# A nanobody on the helical face of ATP synthase epsilon

The starting design is a nanobody that lies against a helical surface of its target, the ATP synthase epsilon chain from Alphaproteobacteria.

Target sequence: MSNSNPSKLHFSLVSPERELFSGEVDHVVIDGANGQFGALVHHAPVMSVVKAGAVKIIDGNVVSKMYVGGGIVDVTPTGVTILTQDAVDLAKLDLAAIGQEISELKEDVRDAKGDAARAMFAAKLARLEAIVSAAA

Starting nanobody: QVQLQESGGGLVQAGGSLRLSCAASGSISDDDIVTWYRQAPGKQREWVATMVTARLKIYASSVEGRFTLSRDNAKNTVYLQMNSLKPEDTAVYYCNLRRGRGSYWGQGTQVTVSS

Predicted structure:
């Protein structure tokens, strides 16, 4: 397998339905099971759980941010792949709309009838707050 | 029902600073979401910044690094500190508070930045 730029690694962010990012980058910063780590070319192989949070994609002086709602990262010396069921491009967020949803969910949690309904609303709220926090 | 009163607007030279206040008629809860918008003549209302919680504040890219949200719970007031002002920041600034599905607006305060 040829690599036309040996100082870059191939990064892929993949969901069941599509590939959300694919490209050659300098490195990627990921929140793994044992804390945040950066992946560079020639990084030792690792497979780890990805915690919900921001994934920073660094290529020169360009930093891109994606929200990943958990998943698995597979790091090899030449590439990094994140597999997730939940990813959001943070550059495309409508932050005002998310604020409205958060306010409504806070009310829904408070007014929920029963533990199951409350847990469902609380999970939705936690996800939106994590997305906003990753974008901040 | 929540009533909001913006203040602190005015005329300032480019590079200057202003602090806007959004005073609420009653206590602001940690569950309330306070947002600043602005509207220049002939333009659509533009999102500026949101205090999602006391510890989670988000800013439009055009103002990040220059504008800062803060809150004084004793005065039921949210502040927008605006530094390094540019003529492009000239607008009427509005405060919005969301409480559940309720949405409450102030009357606005004019900010004019001269070059």
């Amino acid at each position: 397998m040829s690599n036309s730029n040996p100082s870059k690694l191939h990064f892929s962010l993949v969901s069941p339905e599509r590939e959300l990012f694919s490209g050659e980058v300098d490195h990627v910063v990921i929140d793994g099971a044992n804390g945040q780590f950066g992946a560079l070319v020639h990084h030792a192989p690792v497979m780890s759980v990805v915690k919900a949070g921001a994934v920073k994609i660094i290529d020169g002086n360009v930093v891109s941010k994606m929200y990943v709602g958990g998943g698995i990262v597979d790091v090899t010396p030449t590439g990094v792949t994140i597999l997730t069921q939940d990813a959001v491009d943070l550059a495309k967020l409508d932050l005002a709309a998310i604020g409205q949803e958060i306010s409504e969910l806070k009310e829904d949690v408070r007014d929920a009838k029963g533990d199951a309904a409350r847990a469902m609303f609380a999970a939705k709220l936690a996800r939106l707050e994590a997305i906003v926090s990753a974008a901040a | 029902q929540v009533q909001l009163q913006e203040s602190g607007g005015g005329l300032v030279q480019a590079g200057g600073s202003l602090r806007l206040s959004c005073a609420a008629s009653g206590s602001i809860s940690d569950d309330d979401i306070v947002t600043w918008y602005r509207q220049a003549p002939g333009k659509q209302r533009e999102w500026v910044a949101t205090m999602v919680t006391a510890r989670l504040k988000i800013y439009a890219s055009s103002v990040e690094g220059r504008f800062t949200l803060s809150r004084d719970n004793a005065k039921n007031t949210v502040y927008l500190q605006m530094n390094s002002l540019k003529p492009e920041d000239t607008a009427v600034y509005y405060c919005n508070l969301r409480r559940g599905r309720g949405s409450y607006w102030g009357q606005g305060t004019q900010v004019t930045v001269s070059s």

Numbering runs sequentially along each chain, with no antibody scheme. The structures and all effects on binding come from a computational model, and none is measured.

At one end of the interface, the binder's framework residue W47 and CDR2 residues L56 and I58 cover a largely nonpolar patch of target L95, V132, S133 and A136. In the middle, binder I33 rests against target G99, I102 and S103, and binder V52 also meets I102. CDR1's D31 lies along target K106 and forms a salt bridge with target R110. In CDR3, R98 leans on target Q100, the G100 backbone hydrogen-bonds to target S103, and R101 reaches target E104, E107 and D108.

## CDR1 and CDR2 around target K106

Do I to V at position 33 and T to I at position 53 together affect how the binder binds? They seem to: predicted binding weakens sharply. Binder I33 sits against target G99, I102 and S103, while binder T53 only grazes target K106. With one side chain shortened and the other stripped of its hydroxyl, the model finds no reliable pose. This design cannot tell us which replacement is responsible, and both are dropped.

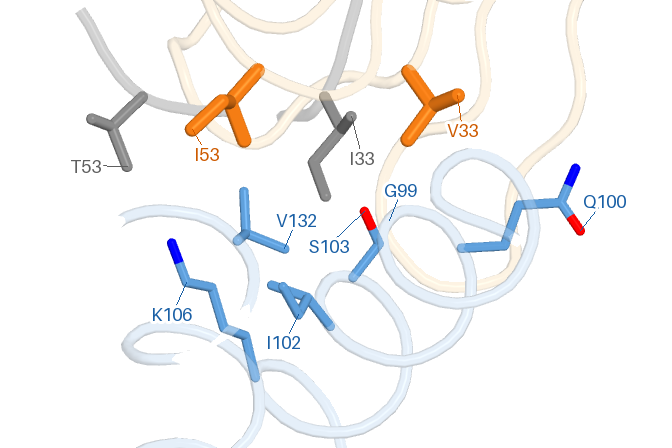
I to V at 33 and T to I at 53 near target G99, I102, S103 and K106, with old side chains gray, new ones orange and target residues blue. In every panel, a dashed line is a polar contact in that particular model; the text goes by what most predictions agree on, which may be fewer bonds.

Does D to T at position 30 strengthen or weaken the complex? It strengthens it, in the prediction. This CDR1 residue just brushes target K106 both before and after losing its negative charge, so its contacts do not explain the gain. The design with T30 becomes the current lead.

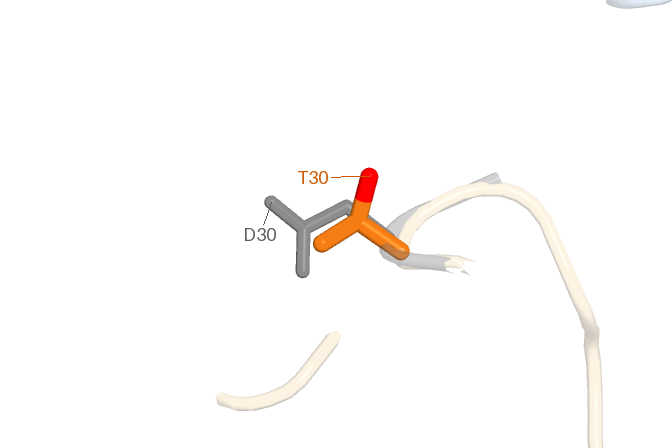
D to T at 30, with no target residue near enough to draw.

If T to S at position 53 went into the binder, would the complex be more or less stable? It is predicted to be about equally stable. Serine keeps the hydroxyl but loses the faint contact with target K106. Elsewhere, the binder's V52 backbone gains a hydrogen bond to K106 and its L56 meets target E129, while its R98 loses a salt bridge that the current lead makes with target E104. These shifts may offset each other. T53 stays.

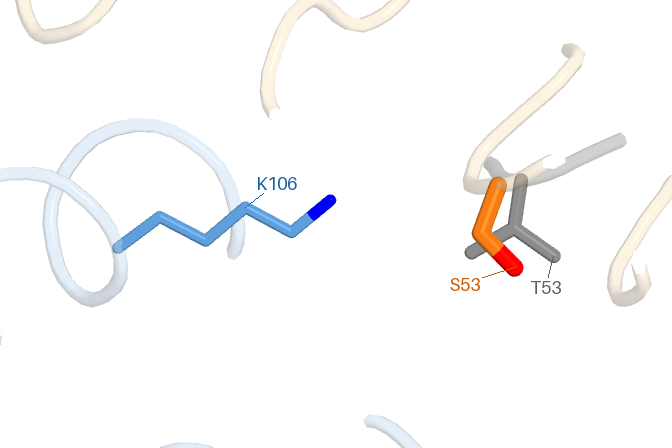
T to S at 53 beside target K106.

## CDR3 and the loops beside it

Does the design with R to E at position 101 retain less affinity than the current lead? Yes, far less is predicted. Binder R101 lies against target E104 and forms salt bridges with target E107 and D108. Glutamate would bring a negative charge to three acidic side chains, and repulsion plausibly contributes to the lack of a credible pose. R101 is kept.

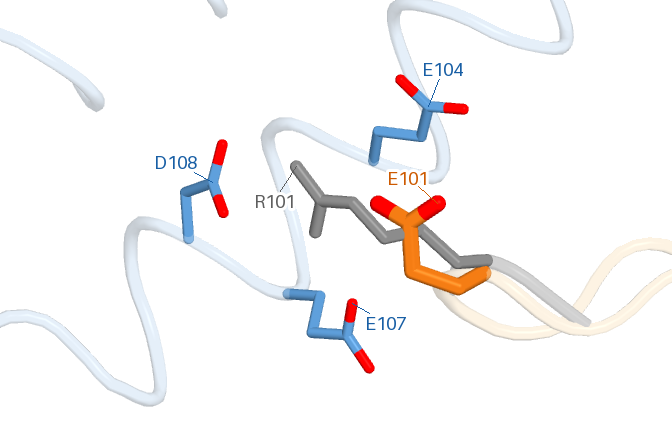
R to E at 101, laid onto the earlier pose near target E104, E107 and D108.

Would R to L at position 101 make the binder better? Probably not; it looks much worse in the model, which cannot place it with confidence. Leucine carries no charge to be repelled, but it cannot form salt bridges with target E107 and D108 either. The two replacements together suggest that this site needs the positive charge, and perhaps the reach, of arginine. The current lead stands.

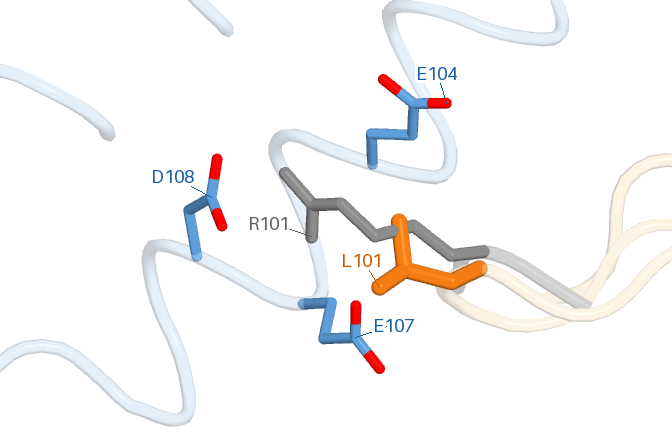
R to L at 101, laid onto the earlier pose near target E104, E107 and D108.

Do D to N at position 31 and G to N at position 100 affect binding? Apparently so: modelled binding falls steeply, and no dependable pose remains. Binder D31 lies against target K106, and asparagine removes its complementary charge. Binder G100 hydrogen-bonds to target S103 through its backbone, where an added side chain could crowd the helix. Either could be the cause, and neither is kept.

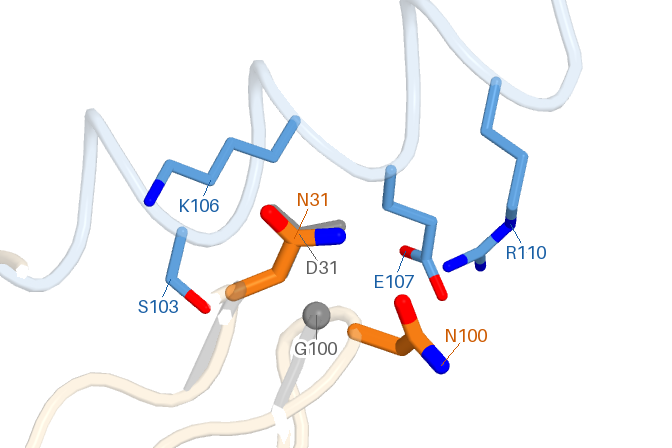
D to N at 31 and G to N at 100, laid onto the earlier pose near target S103, K106, E107 and R110.

Do I to L at position 58 and G to T at position 100 strengthen or weaken the complex? They are predicted to weaken it greatly. Binder I58 fits against target L95, V132 and A136; leucine is similarly hydrophobic but branches differently. Threonine restricts the binder's backbone where glycine bonds to target S103. The pair gives no trustworthy pose and is discarded, with the two effects unresolved.

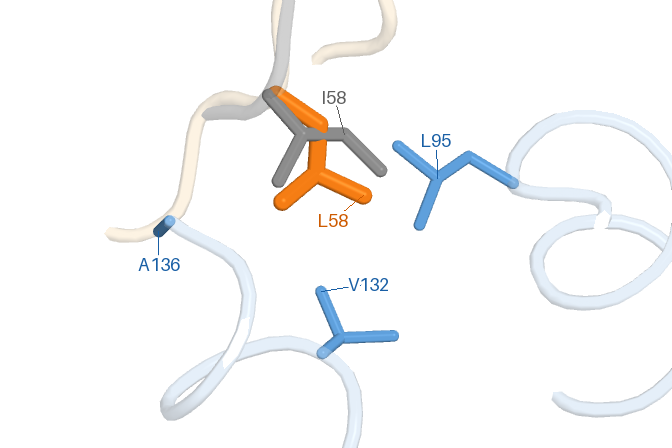
I to L at 58, laid onto the earlier pose near target L95, V132 and A136.

With T to L at position 30, would the complex be more or less stable? Much less stable, according to the model, which settles on no convincing pose. Binder T30 hardly reaches target K106, so lost contacts do not account for this. A larger, nonpolar residue may disturb the shape of CDR1. T30 remains.

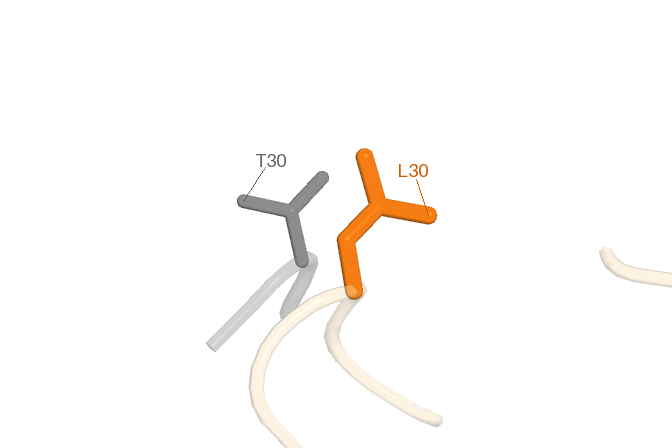
T to L at 30, with no target residue within drawing range.

Does the design with R to Q at position 98 and R to L at position 99 retain less affinity? Yes, its expected affinity is far lower, and its placement is uncertain. Binder R98 rests on target Q100 and pairs with target E104, while binder R99 skims target S103. Removing two positive charges near an acidic surface could be costly, though their shares cannot be separated here. Both arginines stay.

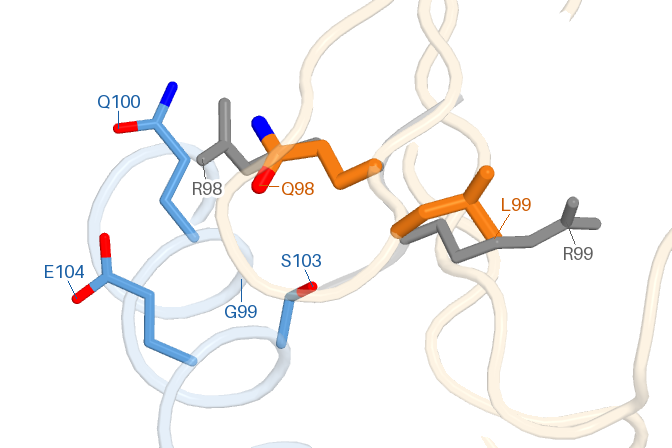
R to Q at 98 and R to L at 99 near target G99, Q100, S103 and E104.

Would R to H at position 99 alone make the binder better? Probably not; the prediction is much worse, with no well-defined pose. The slight touch of binder R99 on target S103 does not explain so large a loss. Histidine is shorter and mostly uncharged, so arginine may be supporting the loop's shape or its overall attraction to the acidic patch. The current lead is unchanged.

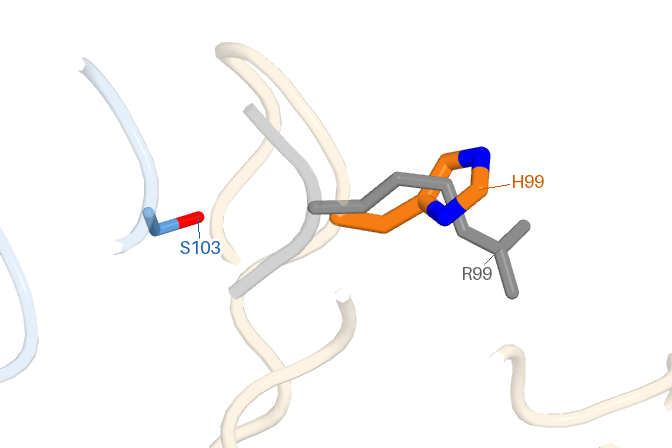
R to H at 99, laid onto the earlier pose beside target S103.

## The middle of the interface and its rim

Does I to V at position 33, on its own, affect binding? It seems to: predicted binding improves. Binder V33 keeps the contacts with target G99 and S103 but gives up I102. The binder's V52 backbone gains a hydrogen bond to target K106, while its R98 loses the salt bridge with target E104. The smaller side chain may let the binder settle more comfortably against the helix, and this design becomes the current lead. It also casts suspicion on T to I at 53 in the earlier pair, although that design still had D30.

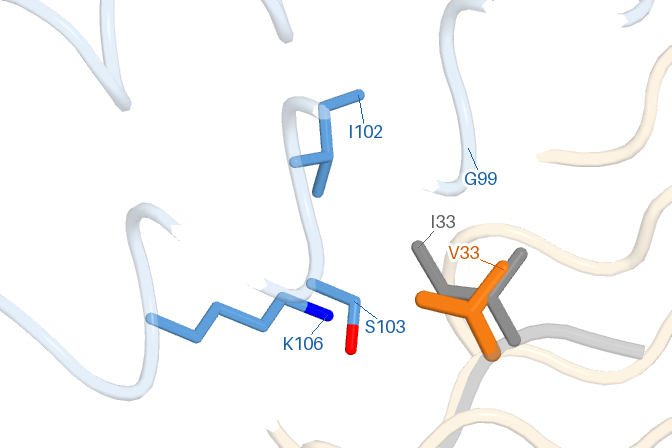
I to V at 33 near target G99, I102, S103 and K106.

Do V to I at position 34 and V to I at position 52 strengthen or weaken the complex? Together they strengthen the modelled complex. Binder residue 34 has no lasting target contact in either form. Binder I52, like valine, rests against target I102 and hydrogen-bonds to target K106 through its backbone. The extra carbons might fill space at the interface or within the nanobody, but the unchanged contacts do not say which. Both replacements join the current lead.

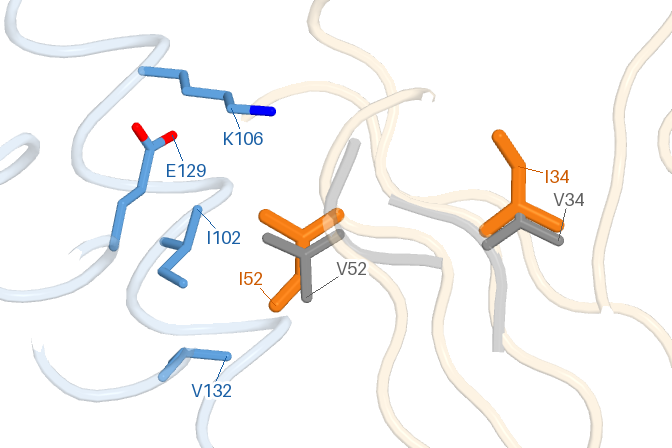
V to I at both 34 and 52, with target I102, K106, E129 and V132.

If T to D at position 30 and R to S at position 55 went in, would the complex be more or less stable? Its computed stability is about the same. Binder residue 30 still grazes target K106, residue 55 holds no contact before or after, and L56 loses touch with target E129. The earlier advantage of T30 may depend on context, or be offset by S55. Neither replacement is adopted.

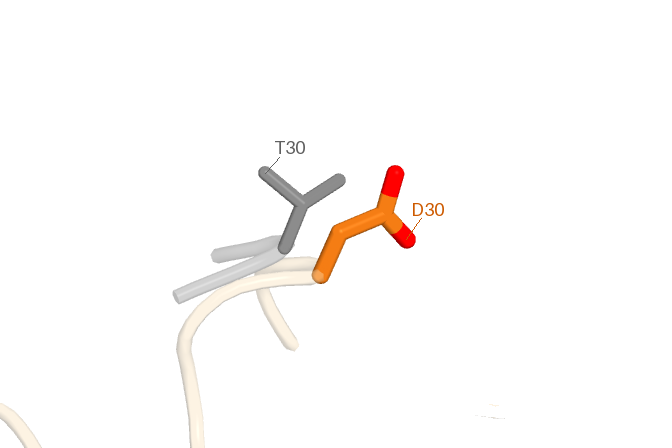
T to D at 30, with no target residue close enough to show.

Does the design with T to S at position 53 and S to G at position 103 retain less affinity? No, it is predicted to retain about the same. Binder residue 53 loses glancing contacts with target K106 and E129, and the binder's own residue 103, in CDR3, has no stable contact either way. Binder R98 gains a hydrogen bond to target Q100, without a net benefit. The current lead stays.

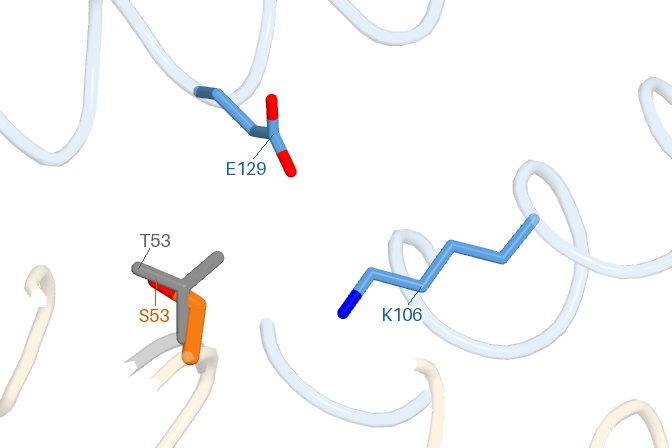
T to S at 53 near target K106 and E129.

Would D to E at position 32 and I to N at position 52 make the binder better? Probably not; it looks far worse and is modelled in a different pose. Binder residue 32 makes no persistent contact in either design. Binder residue 52 leaves target I102 and K106 and merely brushes target D74. A polar amide is a poor partner for I102, which makes N52 the likelier cause, though it is not tested alone. The pair is set aside.

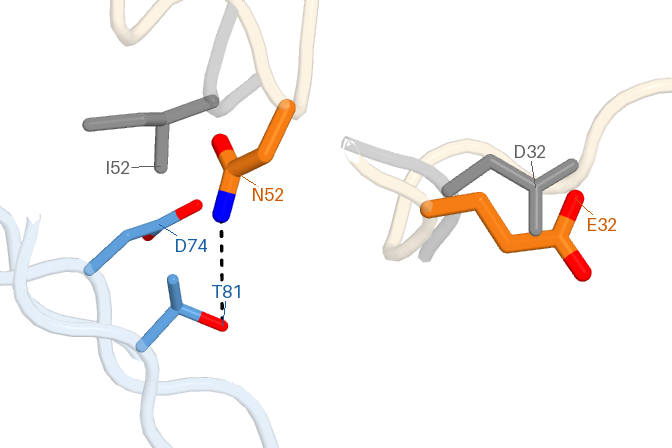
D to E at 32 and I to N at 52 near target D74 and T81, with the old binder laid onto the new pose.

## CDR1 and CDR3 at the charged patch

Do D to N at position 31 and R to I at position 101 affect binding? They appear to: predicted binding drops heavily, leaving no reliable pose. In the current lead, binder D31 lies against target K106 and makes a backbone hydrogen bond with it. Binder R101 contacts target E104, forms salt bridges with E107 and D108, and adds a backbone hydrogen bond to E107. The other replacements at 101 suggest that losing arginine could be enough, so the effect of N31 remains unknown. Neither is carried forward.

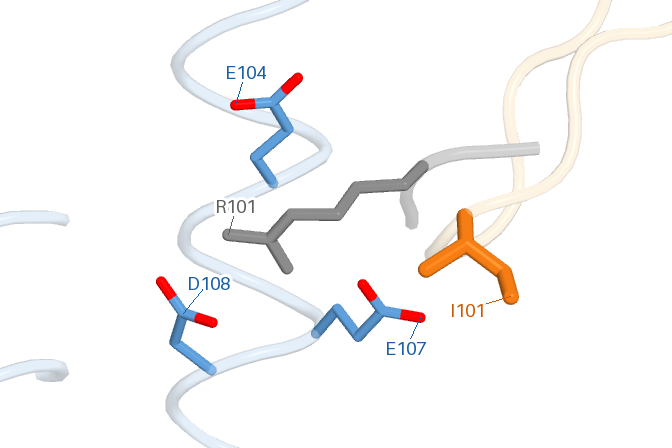
R to I at 101, laid onto the earlier pose near target E104, E107 and D108.

Do D to P at position 31 and G to S at position 100 strengthen or weaken the complex? The model has them weakening it severely, with no secure placement. Both binder positions make backbone hydrogen bonds, 31 to target K106 and 100 to target S103. Proline locks the backbone and serine is less flexible than glycine, so either might upset that geometry. Both are dropped.

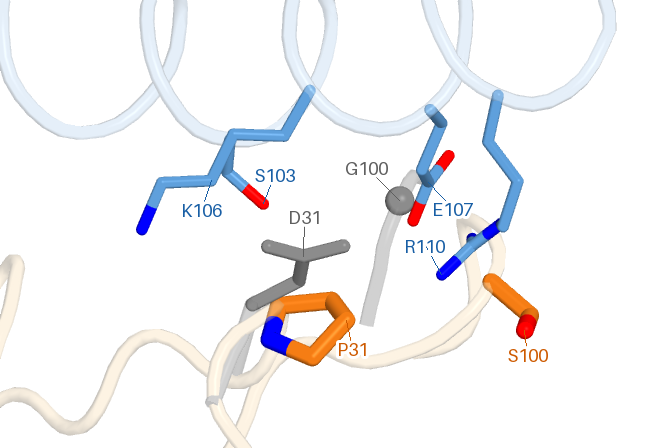
D to P at 31 and G to S at 100 near target S103, K106, E107 and R110.

## What this target wants

The best design carries D to T at 30, I to V at 33, and V to I at both 34 and 52. It is predicted to bind far better than the start, with moderate confidence in its interface.

Final nanobody: QVQLQESGGGLVQAGGSLRLSCAASGSISTDDVITWYRQAPGKQREWVATMITARLKIYASSVEGRFTLSRDNAKNTVYLQMNSLKPEDTAVYYCNLRRGRGSYWGQGTQVTVSS

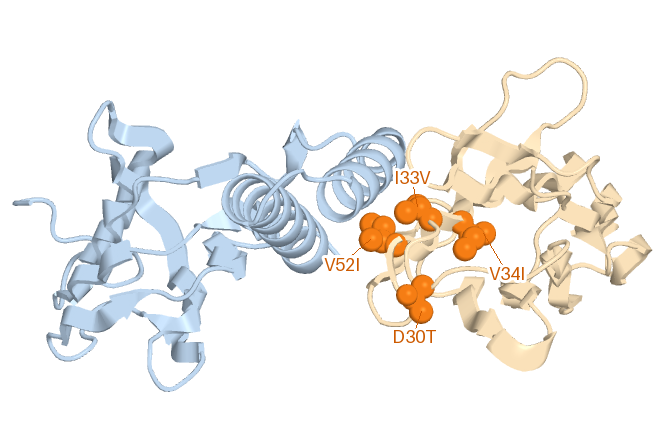
The final complex, with the target pale blue, the binder pale orange and the side chains that differ from the start as orange spheres.

The predictions favor hydrophobic binder residues over the target's nonpolar surface: W47 against L95 and A96, I58 against L95 and V132, L56 by V132, S133 and E129, and I52 against I102. Facing target G99 and S103, they prefer the compact V33 to isoleucine. I34 accompanies I52 in the best design, though neither is tested separately.

At the charged end, they most clearly favor binder R101 against target E104, E107 and D108, alongside R99 and the R98 that meets target Q100 and S103. Binder D31 and G100 supply backbone hydrogen bonds and seem safest kept, although they are only replaced in pairs with other changes. Small polar residues suit binder positions 30 and 53.

The predictions argue against acidic or nonpolar residues at binder position 101, histidine at 99 and leucine at 30, and less certainly against a polar residue at 52 or isoleucine at 53. Positions 30 and 99 also show that a residue with almost no target contact can matter greatly to the modelled complex.